The starting design was a 65-residue minibinder that laid two helices against a peptidase A2 domain-containing protein from a Dehalococcoidia bacterium.

Target: MGQFRISIEVANPADGRFTPVETLVDTGAYYTMLPSSLLESLGLTPSREMRFRVADGSAQTWGVGQALFRIDGLETYSPVAFGPDGVFLLGAVTLEELALIADTTNKRLVPAEEVPAVGVRLAGSDG

Starting design: SREILEAFIEEMSHHLHYLSVLISILEDKIRKGSSKHQVTVAAMSIPRPLRRMRRTVEDYIRAIQ

The two are predicted to dock like this:
């Protein structure tokens, strides 16, 4: 599906010092995945192992932990998979935590609450 | 159908684990006297795993009909 890159910030919950990271926005990825070496350099450790289905349909196991994310000034805690070097994916869970959706046409993230409500909903008479 | 139930249990276990971790982080921030902003960010991160759990239940119900 439509993919694009966005700069985000990641921090260890313990200290809140944000590090900028460029990620590929991938709505097909459930969890955000960043290199294990990067996350470990921030002092993060996985708290659980999980099986992931990768693009070719096979399953792989990676550690998952919690990190503090800041995207466009919005902050949240979100799970993060400790992945291989060179893999920088911004996944659906993190976007949902921030109420953001991907606008693949304009290659940017937009607030989910800015999606126009159809005026018919306010009428309520069709319900 | 056994595979669908096992996937549901695994996914629910995962959501509960993350909720537990988030609650621990919030408790730690409160105990350490962290800033209002830091406490708020941790607290506001908790409702979303709960909504994902609800969605997981709904998906399971849909899958077994």
């Amino acid at each position: 599906m439509g993919q694009f890159r966005i700069s985000i910030e990641v921090a260890n919950p313990a200290d809140g010092r944000f590090t900028p990271v460029e990620t590929l926005v991938d709505t097909g990825a459930y969890y955000t995945m960043l290199p294990s070496s990067l996350l470990e350099s921030l002092g993060l450790t996985p708290s659980r192992e999980m099986r992931f289905r990768v693009a070719d349909g096979s399953a792989q196991t990676w550690g998952v932990g919690q990190a503090l994310f800041r995207i466009d000034g919005l902050e949240t805690y979100s799970p993060v998979a400790f992945g291989p070097d060179g893999v920088f994916l911004l996944g659906a869970v993190t976007l949902e935590e921030l109420a953001l959706i991907a606008d693949t046409t304009n290659k940017r993230l937009v607030p989910a609450e800015e999606v126009p409500a159809v005026g018919v909903r306010l009428a309520g008479s069709d319900g | 159908s056994r595979e669908i139930l096992e996937a549901f249990i695994e996914e629910m276990s995962h959501h509960l684990h993350y909720l537990s971790v988030l609650i621990s982080i919030l408790e730690d921030k409160i105990r350490k006297g962290s800033s209002k902003h830091q406490v708020t960010v941790a607290a506001m991160s908790i409702p979303r795993p709960l909504r994902r759990m609800r969605r997981t239940v709904e998906d399971y119900i849909r899958a077994i009909q």

The first helix crossed the target's strands at Ser47, Arg48, Met50 and Gln66. The second followed the target's Glu75, Thr76 and Tyr77 toward a helix bearing Glu96 and Glu97, and both binder helices leaned on Tyr77. All structures and outcomes here were computed by a prediction model, and none was measured in an assay.

The first variant, Y18D, replaced a first-helix tyrosine that packed against the target's Tyr31, Met50, Val64, Gln66 and Pro79. It ranked far better and became the incumbent, the design to beat. Asp18 gave up that packing for a salt bridge with the target's Arg48, which also lost its hydrogen bonds to the binder's Ser13. Pairing with the arginine's charge was apparently worth more than the ring's broad contact.

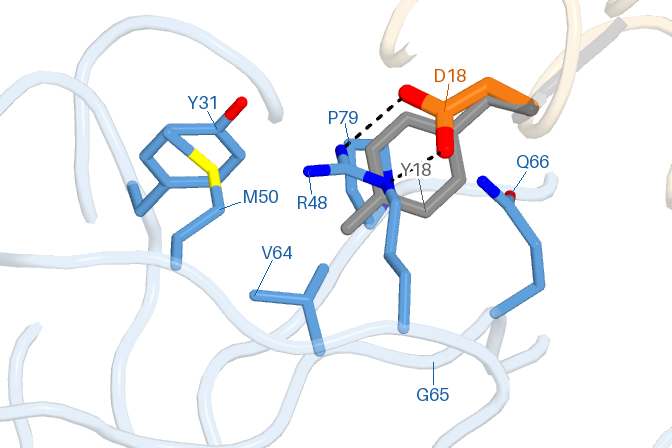
Y18D near the target's Tyr31, Arg48, Met50 and Gln66, with the old side chain in gray, the new one in orange and target residues in blue. Throughout, dashed lines are the polar contacts of just the one model drawn; the text counts only contacts that most of the models share.

D18S exchanged that aspartate, the partner of the target's Arg48, for serine. Predicted affinity decreased sharply. Ser18 only grazed the target's Gln66 and the salt bridge was gone, suggesting that a small polar residue was not enough without the charge.

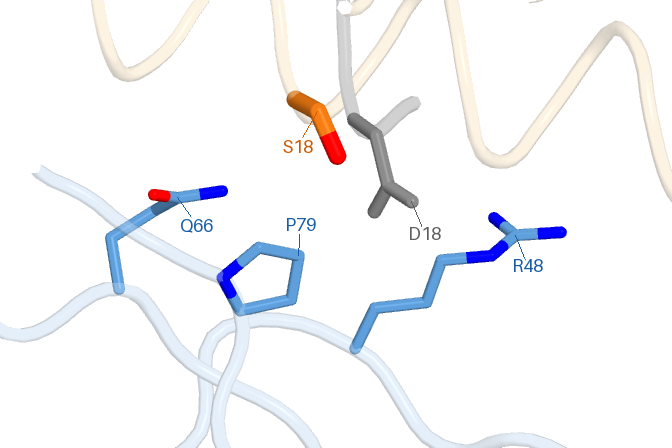
D18S with the target's Arg48, Gln66 and Pro79.

Farther along the first helix, K29R altered a lysine that hydrogen-bonded to the backbone of the target's Pro13. The variant ranked lower. Arg29 kept the bond and added packing against that proline, so the contacts do not explain the decline.

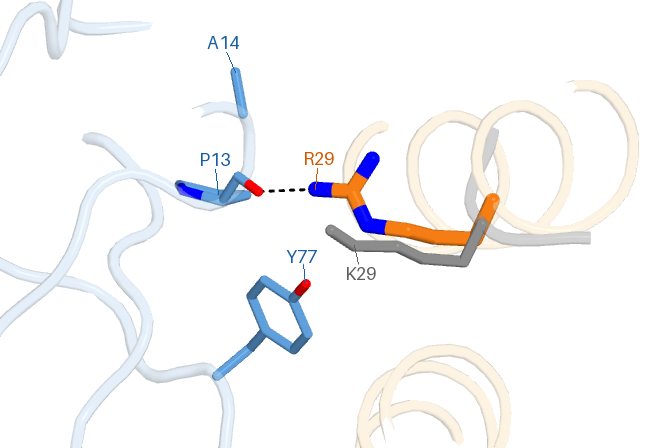
K29R beside the target's Pro13, Ala14 and Tyr77.

On the second helix, S45T added a methyl group to a serine that hydrogen-bonded to the target's Thr76 and the backbone of Tyr77, while also packing against that tyrosine. The calculation strongly disfavored it. Thr45 touched both target residues but hydrogen-bonded to neither. The extra methyl probably kept the hydroxyl from settling against the strand.

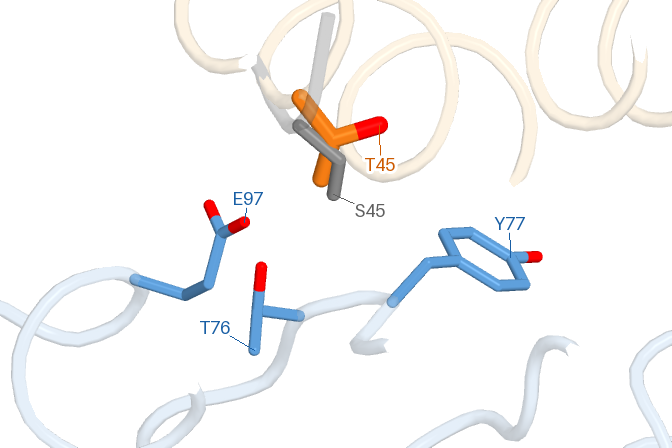
S45T with the target's Thr76, Tyr77 and Glu97.

S45R put a long, positively charged arginine in place of the same serine and its bonds to the target's Thr76 and Tyr77. This ranked far worse, and the model could not place the binder reliably. Although target glutamates lay nearby, there was probably too little room for the side chain.

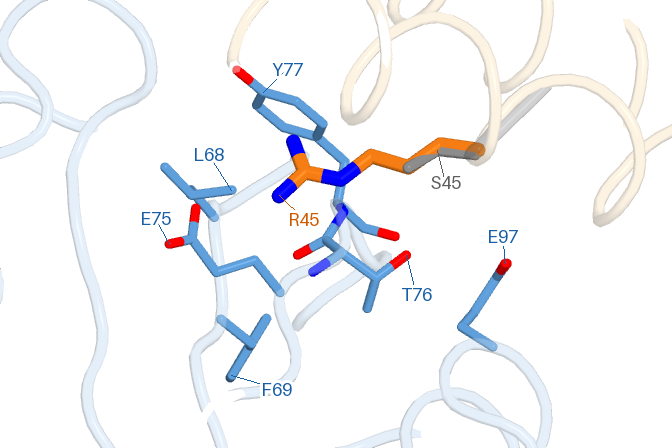
S45R, laid onto the incumbent's pose, near the target's Glu75, Thr76, Tyr77 and Glu97.

S45K tried lysine, a slimmer cation, where Ser45 met the target's strand. It underperformed heavily in silico. Again no dependable binding arrangement emerged, consistent with a site too tight for a long side chain.

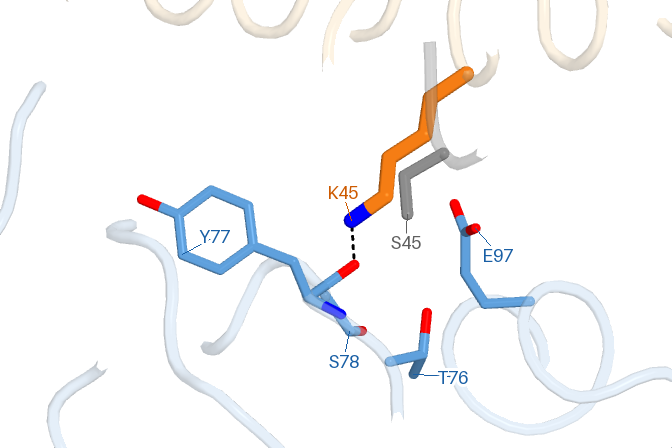
S45K near the target's Thr76, Tyr77, Ser78 and Glu97.

Toward the end of the second helix, R55H replaced an arginine that formed a salt bridge with the target's Glu96. The ranking was essentially unchanged, and the incumbent stayed. His55 made no lasting contact with the target, so this bridge, at the edge of the interface, seems to have contributed little.

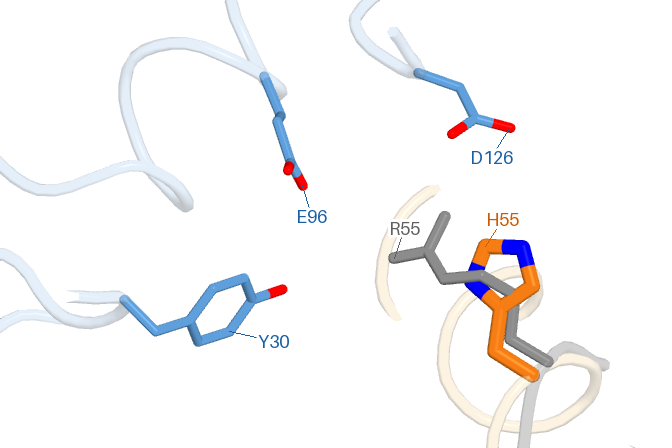
R55H with the target's Tyr30, Glu96 and Asp126.

Back on the first helix, H17D changed a histidine that hydrogen-bonded to the side chain and backbone of the target's Ser47 and packed against Ser47 and Arg48. Predicted affinity increased greatly, and the new incumbent carried both Y18D and H17D. Asp17 lost the backbone bond, kept the other contacts and added a salt bridge to the target's Arg48, while the binder's Asp18 gained a hydrogen bond to the target's Gln66. Neighboring carboxylates now shared the arginine, a likely source of the gain.

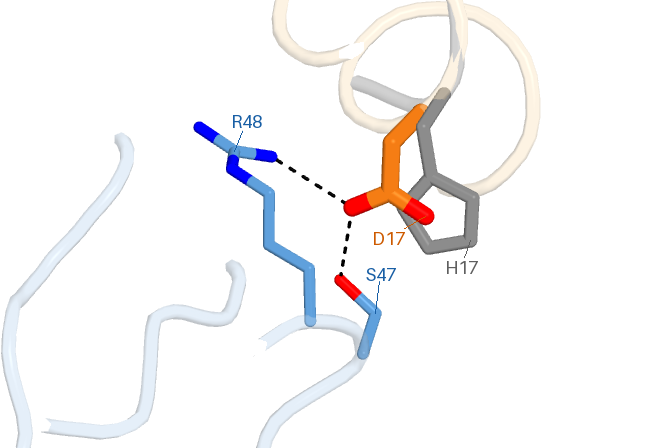
H17D with the target's Ser47 and Arg48.

A42N introduced a polar amide on the second helix, where an alanine rested against the target's Tyr77. The variant ranked far lower, and its placement on the target was uncertain. Asparagine may simply have been too large for the space beside the ring.

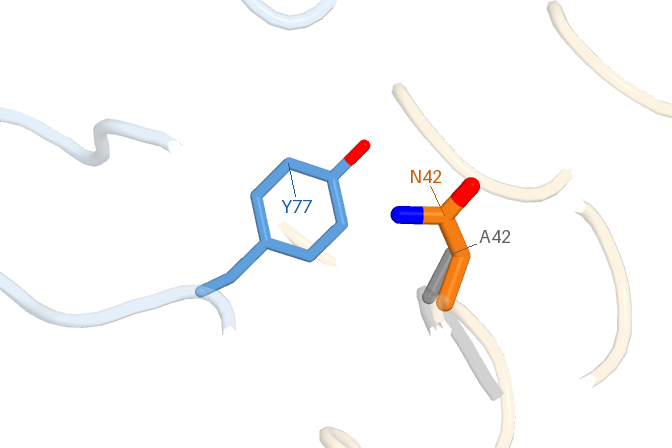
A42N, laid onto the incumbent's pose, beside the target's Tyr77.

R48K changed the binder's own Arg48, on the second helix, which met the target's Glu97 through packing, a salt bridge and a hydrogen bond to its backbone. It outperformed the incumbent in silico and was carried forward with both aspartates. Lys48 lost the salt bridge but kept the other contacts and gained a hydrogen bond to the target's Thr76. Its compact amine may have fitted between Thr76 and Glu97 better than arginine's broad guanidinium group.

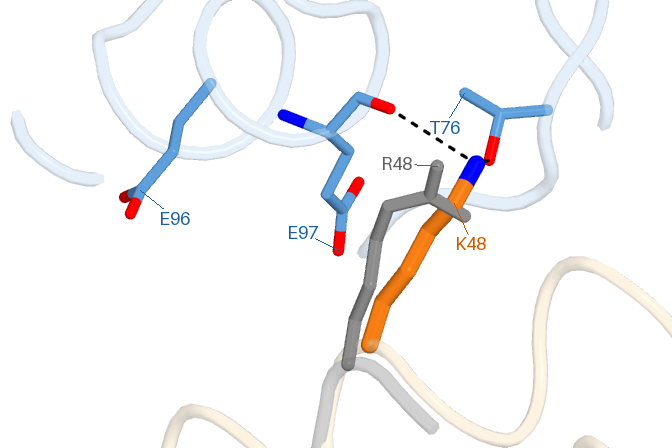
R48K with the target's Thr76, Glu96 and Glu97.

A42L offered a larger hydrophobic side chain in place of the alanine touching the target's Tyr77. It was strongly disfavored by the calculation. Leu42 still packed against the tyrosine and found no new partner. The contacts show no clear cause, though extra bulk may have hindered the helix's close approach.

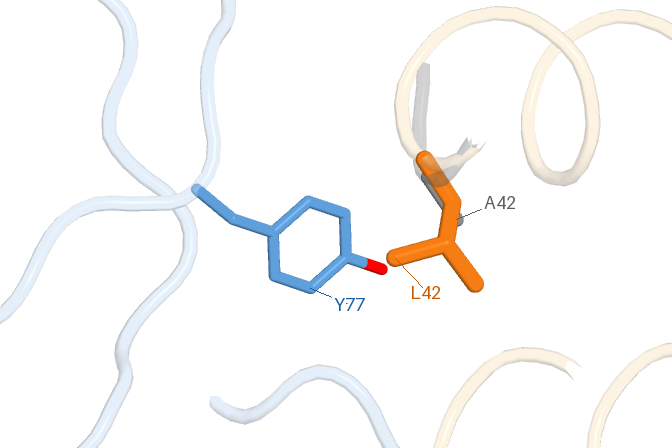
A42L beside the target's Tyr77.

D18Y restored the original tyrosine in place of Asp18, which by then held the target's Arg48 and Gln66. The reversion ranked far worse and left the model unsure where the binder sat. Evidently Asp17 could not cover for its neighbor's missing carboxylate.

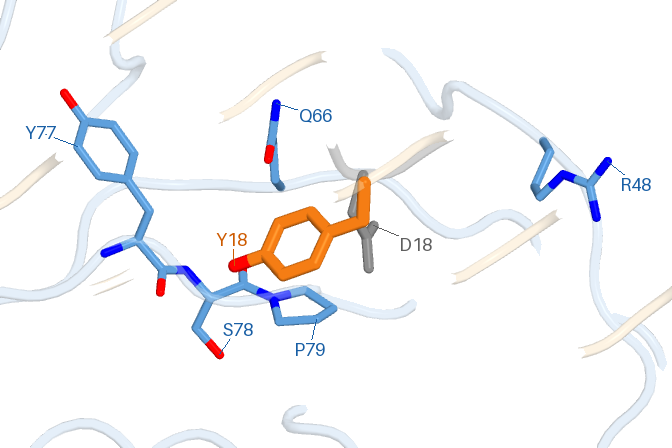
D18Y near the target's Arg48, Gln66, Tyr77 and Pro79.

A42F set an aromatic ring where Ala42 contacted the target's Tyr77. Predicted affinity fell steeply, with no trustworthy model of the complex. Aromatic rings can stack well, but the results with asparagine, leucine and phenylalanine together pointed to a lack of space.

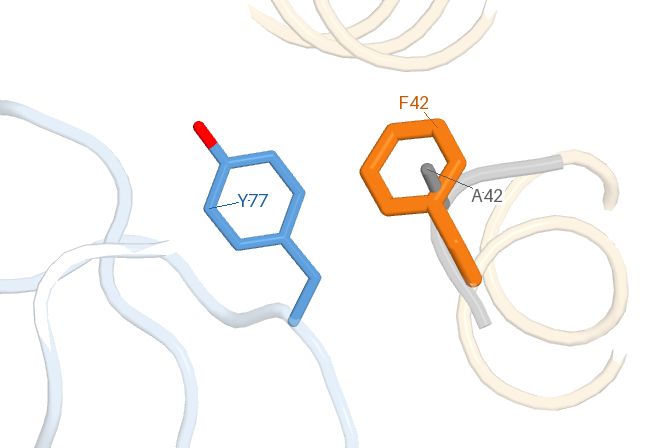
A42F, laid onto the incumbent's pose, beside the target's Tyr77.

K48M substituted an uncharged chain of similar length for the binder's Lys48, which hydrogen-bonded to the target's Thr76 and the Glu97 backbone and packed against Glu97. It ranked worse. Met48 preserved the packing but lost the hydrogen bonds, implying that lysine's charged tip mattered as well as its reach.

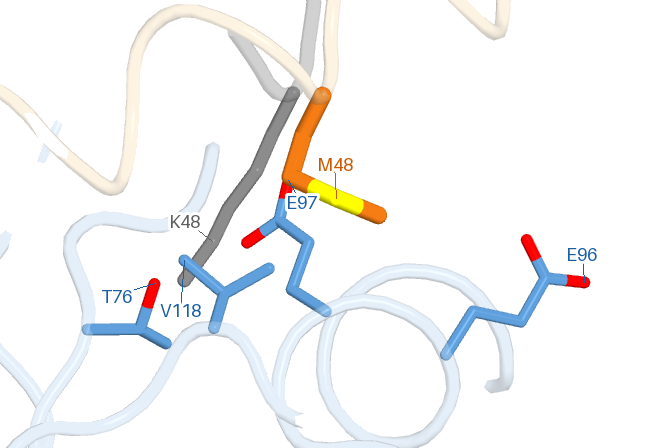
K48M with the target's Thr76, Glu96 and Glu97.

S45L swapped the serine bonded to the target's Thr76 and Tyr77 for a nonpolar leucine. The variant underperformed by a wide margin in silico and could not be positioned with confidence. Like the other replacements here, leucine was larger than serine and probably could not reproduce its close hydrogen bonding.

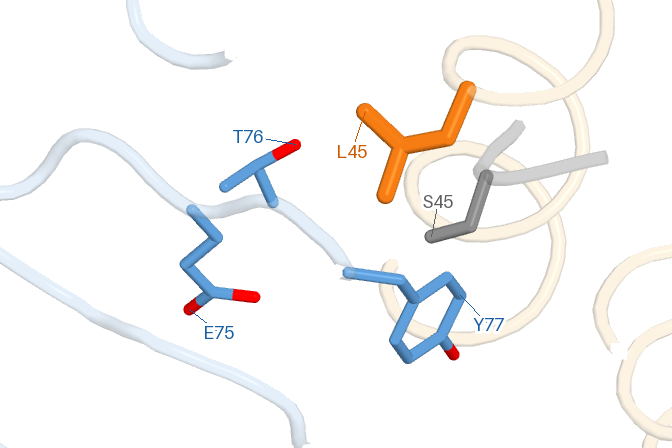
S45L near the target's Glu75, Thr76 and Tyr77.

D18W placed tryptophan where Asp18 engaged the target's Arg48 and Gln66. It ranked far lower. Trp18 hydrogen-bonded to the target's Tyr31 and packed against Arg48, Val64, Gln66 and Pro79, and the binder's Arg52 gained contacts too. However, position 18 lost its salt bridge, and the binder's His14 lost a backbone hydrogen bond to the target's Arg48. As with tyrosine, more surface contact did not seem to make up for the charge.

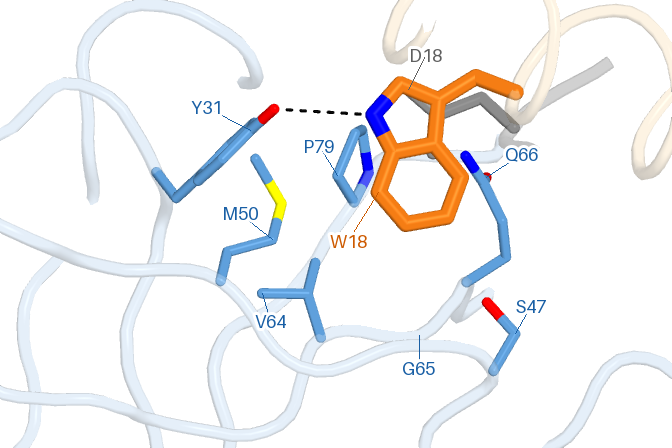
D18W among the target's Tyr31, Met50, Val64, Gln66 and Pro79.

L22D brought another aspartate to the first helix, replacing a leucine packed against the target's Gln66 and Tyr77. The calculation disfavored it heavily. Asp22 touched both residues and hydrogen-bonded to Gln66, while the binder's Asp18 lost its own bond to that glutamine. Unlike the aspartates at 17 and 18, this one formed no salt bridge, so the cost of burying its charge probably went unpaid.

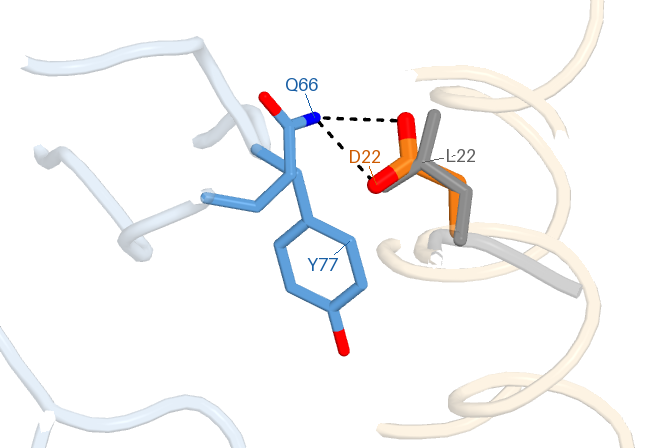
L22D with the target's Gln66 and Tyr77.

The best design overall combined H17D, Y18D and R48K. It ranked far better than the start, and its interface was predicted with confidence.

Final design: SREILEAFIEEMSHHLDDLSVLISILEDKIRKGSSKHQVTVAAMSIPKPLRRMRRTVEDYIRAIQ

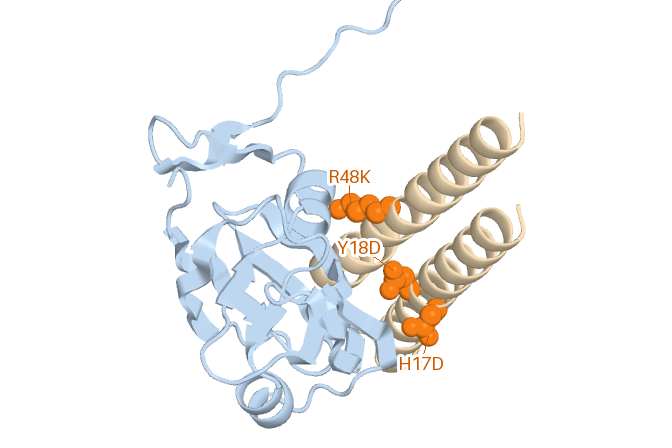
The whole final complex, with the target in pale blue, the binder in pale orange and the side chains that differ from the start as orange spheres.

For this target, the predictions favor a binder with aspartates at 17 and 18, paired with the target's Arg48 and hydrogen-bonded to Ser47 and Gln66. Against the target's Tyr77 they favor hydrophobic Leu22, tiny Ala42, and Ser45, whose hydroxyl can reach the strand. Lysine is preferred over arginine or methionine at binder position 48, where it links the target's Thr76 and Glu97, and over arginine at 29, beside the target's Pro13 loop. The binder's His14, Val21, Ile25, His37, Val41 and Arg52 complete the modelled interface but were not varied, while Arg55 appears dispensable. The calculations argue against enlarging positions 42 or 45, putting an aspartate at 22, or trading the carboxylate at 18 for a neutral side chain, even one that touches more of the target.